# Reshaping a two-helix minibinder against a bacterial alpha/beta fold hydrolase

The binder covered a patch of loops and short helical stretches on an alpha/beta fold hydrolase from Pseudomonadota, where exposed aromatic and other nonpolar side chains lay among charged ones. All structures and binding outcomes described here were computed, not measured.

Target sequence: MPMTLEVETGQFVQANGLKIHYHALGEGKPVVMLHGGGPGAAGWSNYSRNVKPLARTFRTIVIDLPGFGKSDKTASQGSVFEFMSDAVVGVMDALKIDKASFIGNSLGGGTSLKTCVRHPDRVDRMVLMGPAGSLPMFTMLPEGMRLLRSYYGGTGPSLEKLKTFLEYLVFDPSQISEELLQARYELSCDPQVIANPPMKNMGKQLPADQLWRDNLSALPHKTLLVFGREDRTVPLDAAFILLRTLRNATLHVMPNTGHWAQWERAEEFNRLCEEFLA

Starting binder, 74 residues: HHHHHREREREREQLKQLVNFLLIRLFIYLLEIVRRLAAEEGGKESLRRALDIVLAVMSPLQKAAQSFIDKIFE

Here is the predicted structure of the unmutated complex.
């Protein structure tokens, strides 16, 4: 059987004492692509509709963040975003990538912002979809975020819980294939993940994970914010905090689109990235 | 019944979204003022203290708003 593009592009690297899985495809300017933090999340599934088209122009690096996909299953001891940003820079170091543009969804979006704060010279431009950490702790918790945070609680993972979460992840859940559902469920049921969920500290809302507290107005990085109008996890209203705080940000809003804009509107998203990251 | 339950839950979510919009709108104005004043004075500790004051104002408002929503859907 011929190997799939996902299998063929998959590789491992040691970064900051962690074994990190990533996919590499294409040549040119490096673009680091970071997935969200929902149950069973992984780089390839997050960007399955984006990697091949973008690889025609860019050197795409799709990372499985610690605790996700095929990477080591660990969680931060403290700040999630500090841990993830340092891990991403560790991968860049191991791959000898001095500077890259970032595409970040949710957890990956907050990680991208934190990377700009902690490692400003390592990031060129950013494309952020519903970045986590942008919604202040004093807001009432969006239902998609509540479902994400509660997935491992109570009786633990279940297919029913995952299906419910995915209904909040995208605008039209009928487009979620049975194969994608099962693959995410299997990843979410990894005993190492259940024992130590990678997002467990996000609910503590440590100051370093409240990105609105960072001095974002000092960041020069050109940023494209891409929000689904119907995002029920990091709602569109949070985009305006970032738009009013980041010095060089533009906001693109997609109607009939939830938290997975890059997947739900892949053709449009890919064109925006090609233009913005060129 | 089950259809009414789903409709009531969606209505609750919509009201939460509207209330969050108002809270965020107030927060943005407070944040812009605080960041400007802290930048004029300089120093990371001044910004941190000012942001903590904004949070101290916003947190009771969120709690009151949550109580209001809970009473409506009681």
């Amino acid at each position: 059987m011929p190997m799939t593009l996902e299998v063929e592009t998959g590789q491992f690297v040691q970064a900051n004492g962690l074994k990190i899985h990533y996919h590499a495809l294409g040549e040119g300017k490096p673009v680091v692509m970071l997935h969200g933090g929902g149950p069973g999340a992984a780089g390839w599934s997050n960007y399955s509709r984006n990697v091949k088209p973008l690889a025609r122009t860019f050197r795409t690096i799709v990372i499985d963040l610690p605790g996700f996909g095929k990477s080591d299953k660990t969680a931060s001891q403290g700040s999630v975003f500090e841990f993830m940003s340092d891990a991403v820079v560790g991968v860049m170091d191991a791959l000898k990538i001095d500077k890259a543009s970032f595409i970040g969804n949710s957890l990956g979006g907050g990680t991208s912002l934190k990377t700009c704060v902690r490692h400003p010279d390592r990031v060129d431009r950013m494309v952020l979809m519903g970045p986590a950490g942008s919604l202040p702790m004093f807001t009432m918790l969006p239902e998609g975020m509540r479902l994400l945070r509660s997935y491992y609680g109570g009786t633990g993972p279940s297919l029913e819980k995952l299906k419910t979460f995915l209904e909040y992840l995208v605008f039209d859940p009928s487009q979620i294939s049975e194969e994608l559902l099962q693959a995410r469920y299997e990843l979410s049921c990894d005993p190492q993940v259940i024992a130590n969920p990678p997002m467990k500290n996000m609910g503590k809302q440590l100051p370093a994970d409240q990105l609105w507290r960072d001095n974002l107005s000092a960041l020069p990085h050109k940023t494209l914010l891409v929000f689904g109008r119907e995002d029920r996890t990091v709602p569109l209203d949070a985009a305006f905090i970032l738009l009013r705080t980041l010095r060089n940000a533009t906001l693109h809003v997609m109607p009939n689109t939830g938290h997975w804009a890059q997947w739900e509107r892949a053709e449009e998203f890919n064109r925006l990235c090609e233009e913005f990251l060129a | 019944h089950h259809h009414h339950h789903r409709e009531r839950e969606r209505e609750r979510e919509q009201l939460k979204q509207l209330v969050n919009f108002l809270l965020i709108r107030l927060f943005i104005y407070l944040l812009e003022i605080v960041r400007r004043l802290a930048a004029e004075e300089g120093g990371k500790e001044s910004l941190r203290r000012a942001l903590d004051i904004v949070l101290a104002v916003m947190s009771p408002l969120q709690k009151a708003a949550q109580s209001f929503i809970d009473k409506i859907f009681e």

On the target, one loop presented P136, F138, T139 and M140, another held R232, and helices supplied W212, R213, D237, F240, I241 and R244. The binder's first helix laid I24, F27 and I28 around the target's I241, while its E13 and E32 formed salt bridges with R232 and R244, respectively. Its second helix ran from the target's W212 past F138 to M140.

## Round 1: R10->I/N20->W

With R10->I/N20->W in its first helix, the binder was predicted to bind more weakly than the starting design. R10 had sat near the like-charged target residue R232, while N20 had hydrogen-bonded to the target backbone at M140. The variant could not be placed reliably, but exchanging a small hydrogen-bonding amide for bulky tryptophan may have outweighed any relief from repulsion.

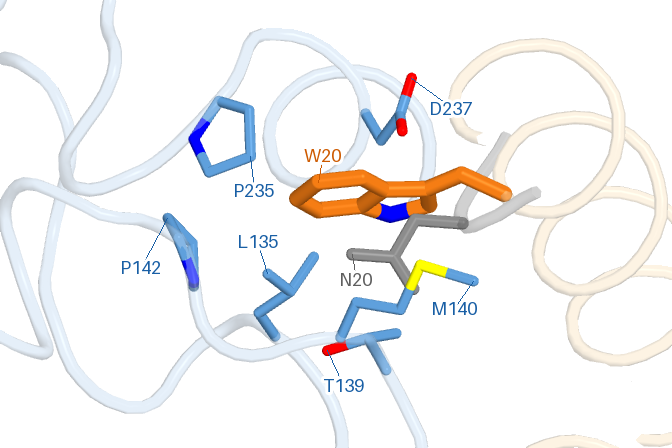
N20->W near T139, M140 and D237, with the old side chain gray, the new one orange and target residues blue. In every panel, a dashed line is a polar contact in that particular model; only those that persist from model to model count as bonds in the text.

## Round 2: I24->S/I28->E/E32->D/M58->F

The modelled interaction got weaker with I24->S/I28->E/E32->D/M58->F. Both binder isoleucines had rested against the target's I241, E32 had paired with R244, and M58 in the second helix had touched F138. No dependable binding geometry emerged. Making two neighboring nonpolar contacts polar was a plausible cost, though no substitution was tested alone.

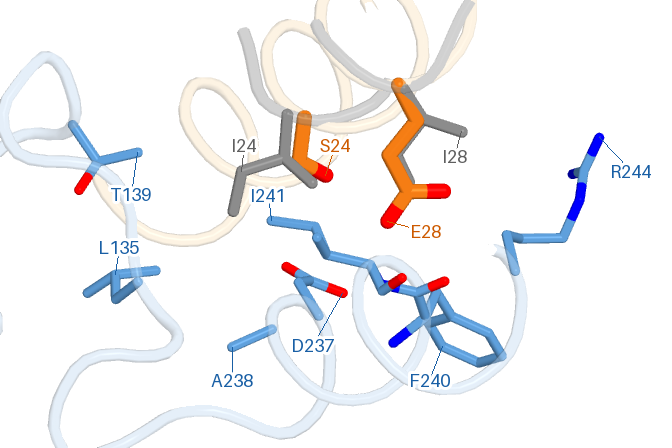
I24->S/I28->E overlaid on the earlier pose, near target residues F240, I241 and R244.

## Round 3: E13->L/I24->T

E13->L/I24->T was expected to give a weaker binder. Leucine could not keep E13's salt bridge to the target's R232, and threonine offered less nonpolar surface where I24 had met T139, D237 and I241. The variant's placement was uncertain, and the two effects could not be separated.

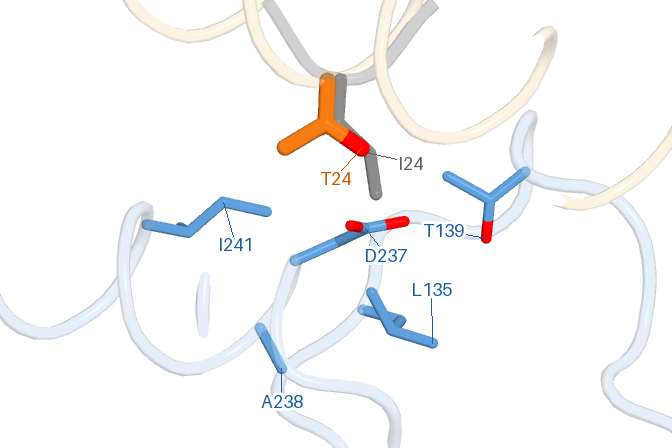
I24->T beside target residues T139, D237 and I241.

## Round 4: E13->Q/Q17->D/N20->V/F27->D

Predicted binding weakened after E13->Q/Q17->D/N20->V/F27->D, all in the first helix. The binder's F27 had nestled among the target's P136, F138, W212 and I241, a poor environment for a carboxylate. Position 17 gained an acid near the target's D237, while E13's charge and N20's amide disappeared. Without a trustworthy pose, any of these remained a possible cause.

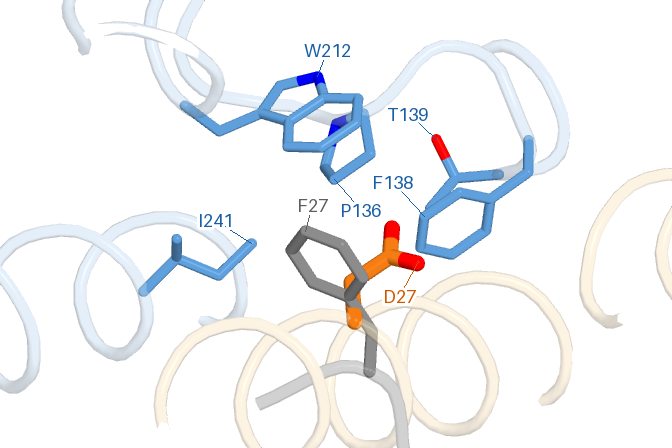
F27->D overlaid on the earlier pose, among target residues P136, F138, W212 and I241.

## Round 5: N20->V/E32->G

The N20->V/E32->G variant was predicted to bind more weakly. It lacked the side chains that had hydrogen-bonded to the target's M140 backbone and paired with R244, and its new contacts could not be established. Glycine also tends to destabilize helices, which may have added to the loss.

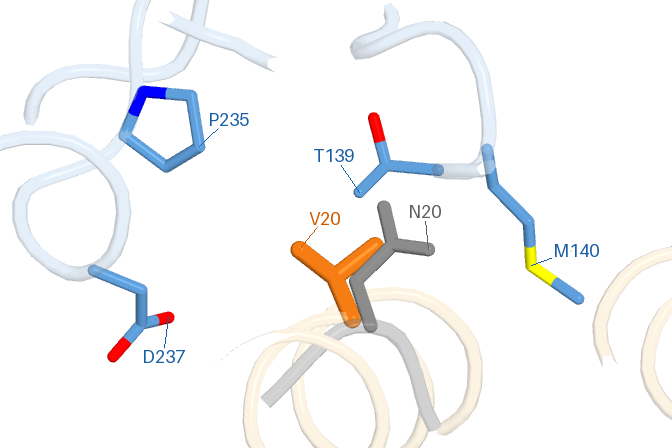
N20->V next to target residues T139 and M140.

## Round 6: E13->D/L23->K/L31->R/R35->M

E13->D/L23->K/L31->R/R35->M weakened the modelled interaction, so the starting sequence remained the best design so far. The binder's L23 had leaned on the target's F138, L31 had grazed T245, and R35 had hydrogen-bonded to the W212 backbone. The new pose was unresolved. Adding charges along a nonpolar face may have hurt, as may removing that hydrogen bond or shortening the acid facing R232.

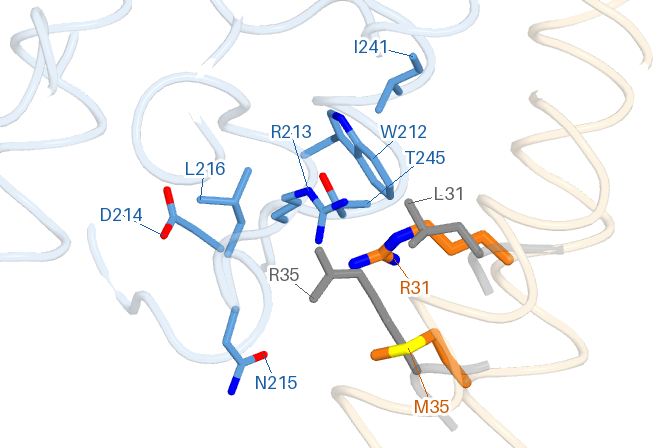
L31->R/R35->M near target residues W212, I241 and T245.

## Round 7: Q62->F

With Q62->F alone, the binder was predicted to bind far more tightly. In the second helix, glutamine had contacted only the target's F138, whereas phenylalanine spanned F138, T139 and M140. A broad nonpolar ring probably covered this loop better than a polar amide could. Elsewhere, the binder's L31 and V54 gained contact with W212, and A65 with M140, although N20 lost touch with T139. The substitution was carried forward.

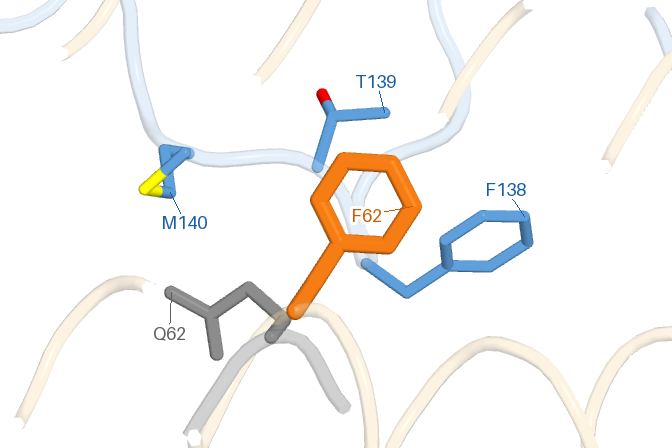
Q62->F against target residues F138, T139 and M140.

## Round 8: L55->E/Q66->F

Adding L55->E/Q66->F made the modelled interaction stronger. The binder's E55 kept leucine's contact with the target's F138 and added a salt bridge to R213. Glutamate seemed to suit this boundary, since its carbon stem can lie against a ring while its tip reaches an arginine. Further along the second helix, F66 touched M140 as glutamine had. The binder's E13 lost its salt bridge to R232, among other shifts. Both substitutions were kept, their separate contributions unknown.

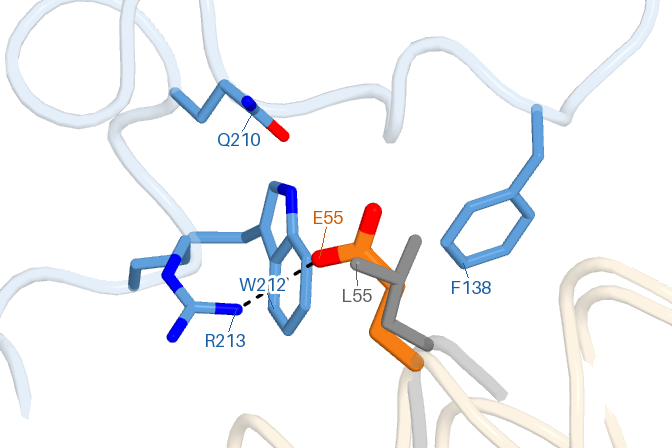
L55->E beside target residues F138, W212 and R213.

## Round 9: E13->L

On its own, E13->L left predicted binding about the same. In the best design so far, E13 only brushed the target's M140, and leucine did likewise. With the salt bridge already absent, there was apparently little to lose. The substitution was not adopted.

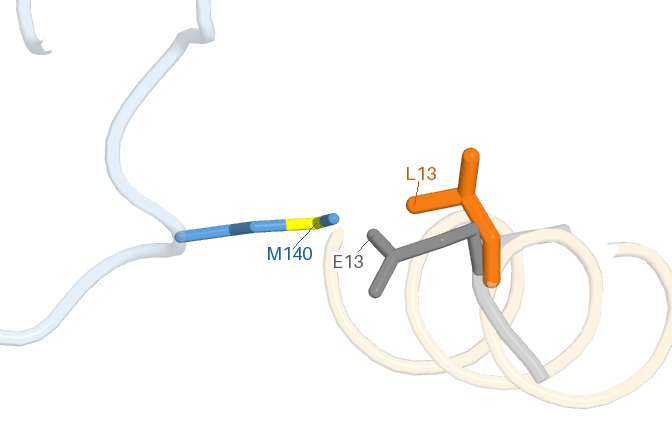
E13->L near target residue M140.

## Round 10: I24->T/R25->F/L51->K/F66->K

The design carrying I24->T/R25->F/L51->K/F66->K was expected to be a stronger binder, and all four substitutions were retained. In the second helix, K51 preserved leucine's contacts with the target's W212 and R213 and added hydrogen bonds to the backbone of R213 and D214. Lysine's long stem and terminal amine can serve both roles, making this a plausible source of the gain.

The binder's T24 still met D237 and I241 but no longer T139, K66 stayed against M140, and position 25 made no lasting target contact before or after. Its E13 regained the R232 salt bridge, while R35 lost its hydrogen bonds to the target backbone. I24->T had also appeared in round 3, so its effect could not be read from either group alone.

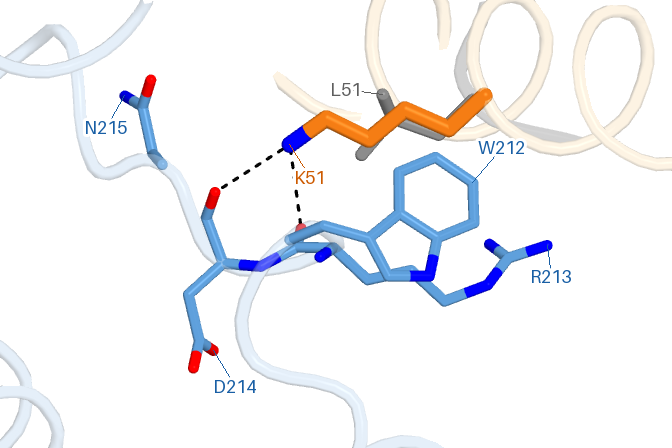
L51->K beside target residues W212, R213 and D214.

## Round 11: E13->L/V19->A/K51->L/S59->T

The modelled interaction got much weaker with E13->L/V19->A/K51->L/S59->T. Back at binder position 51, leucine lost the backbone hydrogen bonds and only skimmed the target's R213. L13 gave up E143 and R232, A19 scarcely reached M140, and T59 no longer held against F138. Unlike in round 9, E13->L now removed a salt bridge, so it may have cost more here, although the losses could not be apportioned.

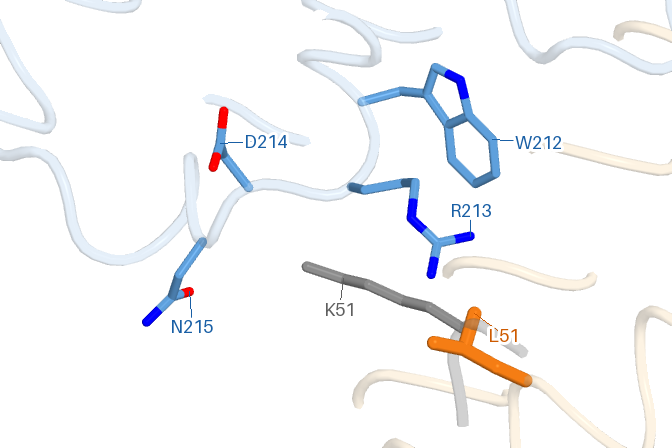
K51->L near target residues W212, R213 and D214.

## Round 12: T24->V/E32->D/K51->Q/D52->N

T24->V/E32->D/K51->Q/D52->N was predicted to bind about as tightly as the best design so far and was set aside. The binder's V24 kept contact with the target's D237 and I241, and D32 still paired with R244. Q51 retained the backbone hydrogen bond to R213, though not to D214, and N52 hydrogen-bonded to R213 in place of a salt bridge. These substitutions probably preserved enough of the original chemistry, perhaps helped by a new hydrogen bond from the binder's R35 to T245.

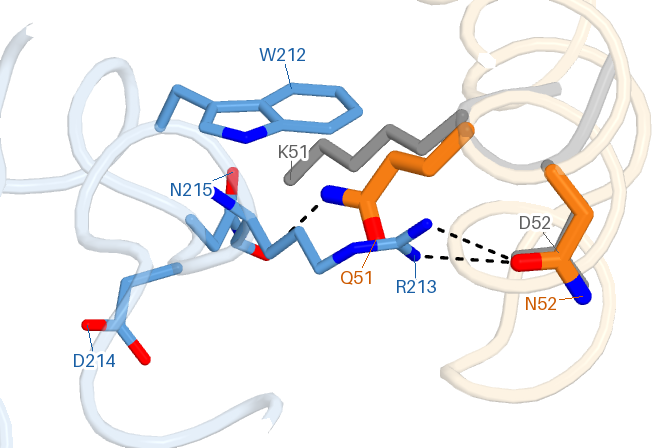
K51->Q/D52->N alongside target residues W212, R213 and D214.

## Round 13: F21->K/R35->L

A weaker binder was expected from F21->K/R35->L, and the pair was dropped. In the first helix, F21 had lain against the target's D237 and F240. Lysine kept only D237 and formed no salt bridge despite the opposite charge. L35 lost arginine's glancing contacts with the target's S217, R244 and T245. Losing the aromatic contact with F240 was a reasonable explanation, but it was not isolated.

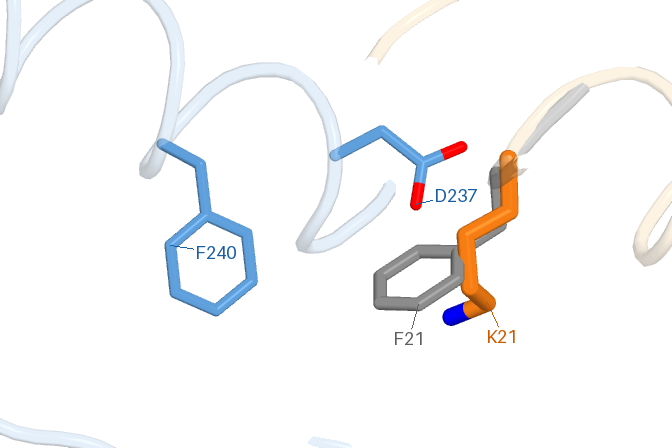
F21->K facing target residues D237 and F240.

## Round 14: E13->N/Y29->D/E55->Y/A65->F

With E13->N/Y29->D/E55->Y/A65->F, the design was predicted to bind far more weakly. The binder's Y55 stayed on the target's F138 but lost W212 and the R213 salt bridge, while N13 lost the bridge to R232. F65 found no stable contact where alanine had grazed M140. D29 did form a salt bridge with the target's R244, apparently too little to compensate, and none of the substitutions was kept.

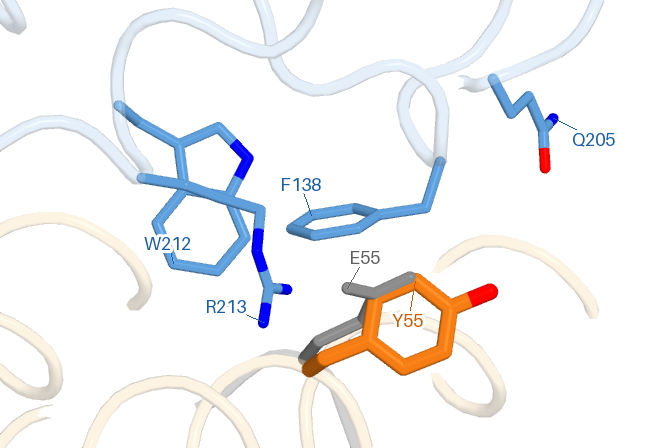
E55->Y among target residues F138, W212 and R213.

## What this target wanted from a binder

The best design overall came from round 10. It carried I24->T/R25->F/L51->K/L55->E/Q62->F/Q66->K relative to the start and was predicted to bind far more tightly, with a confidently modelled interface.

Final sequence: HHHHHREREREREQLKQLVNFLLTFLFIYLLEIVRRLAAEEGGKESLRRAKDIVEAVMSPLFKAAKSFIDKIFE

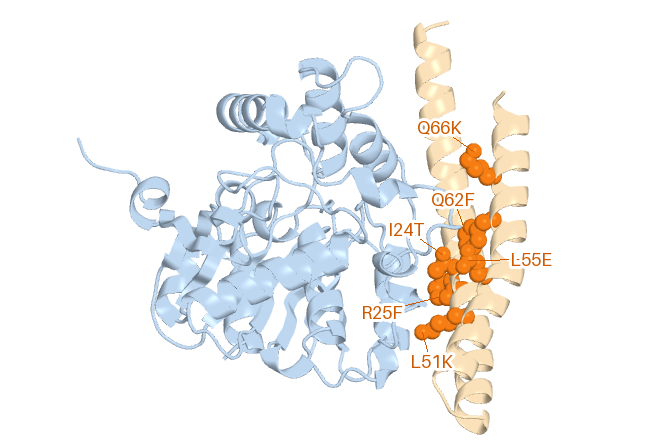
The whole final complex, with the target pale blue, the binder pale orange and side chains that differ from the start as orange spheres.

The predictions favored nonpolar cover for the target's F138 to M140 loop and for W212, F240 and I241. Phenylalanine at binder position 62 had the clearest support, as the only gain traced to a single substitution. The binder's F21, F27, I28 and M58 extended that cover, though they were only ever changed in groups.

Around this core, the predictions favored polar side chains with specific partners: a long hydrogen-bond donor at binder position 51 for the target backbone near R213, glutamate at 55 for R213 itself, asparagine at 20 for the M140 backbone, an acid at 32 for R244, and glutamate at 13 when it could reach R232. Positions 24 and 66 appeared more permissive, with isoleucine, threonine or valine serving at the former and glutamine, phenylalanine or lysine at the latter.

The predictions disfavored combinations that put charges into the first helix's nonpolar face or stripped away established salt bridges and backbone hydrogen bonds.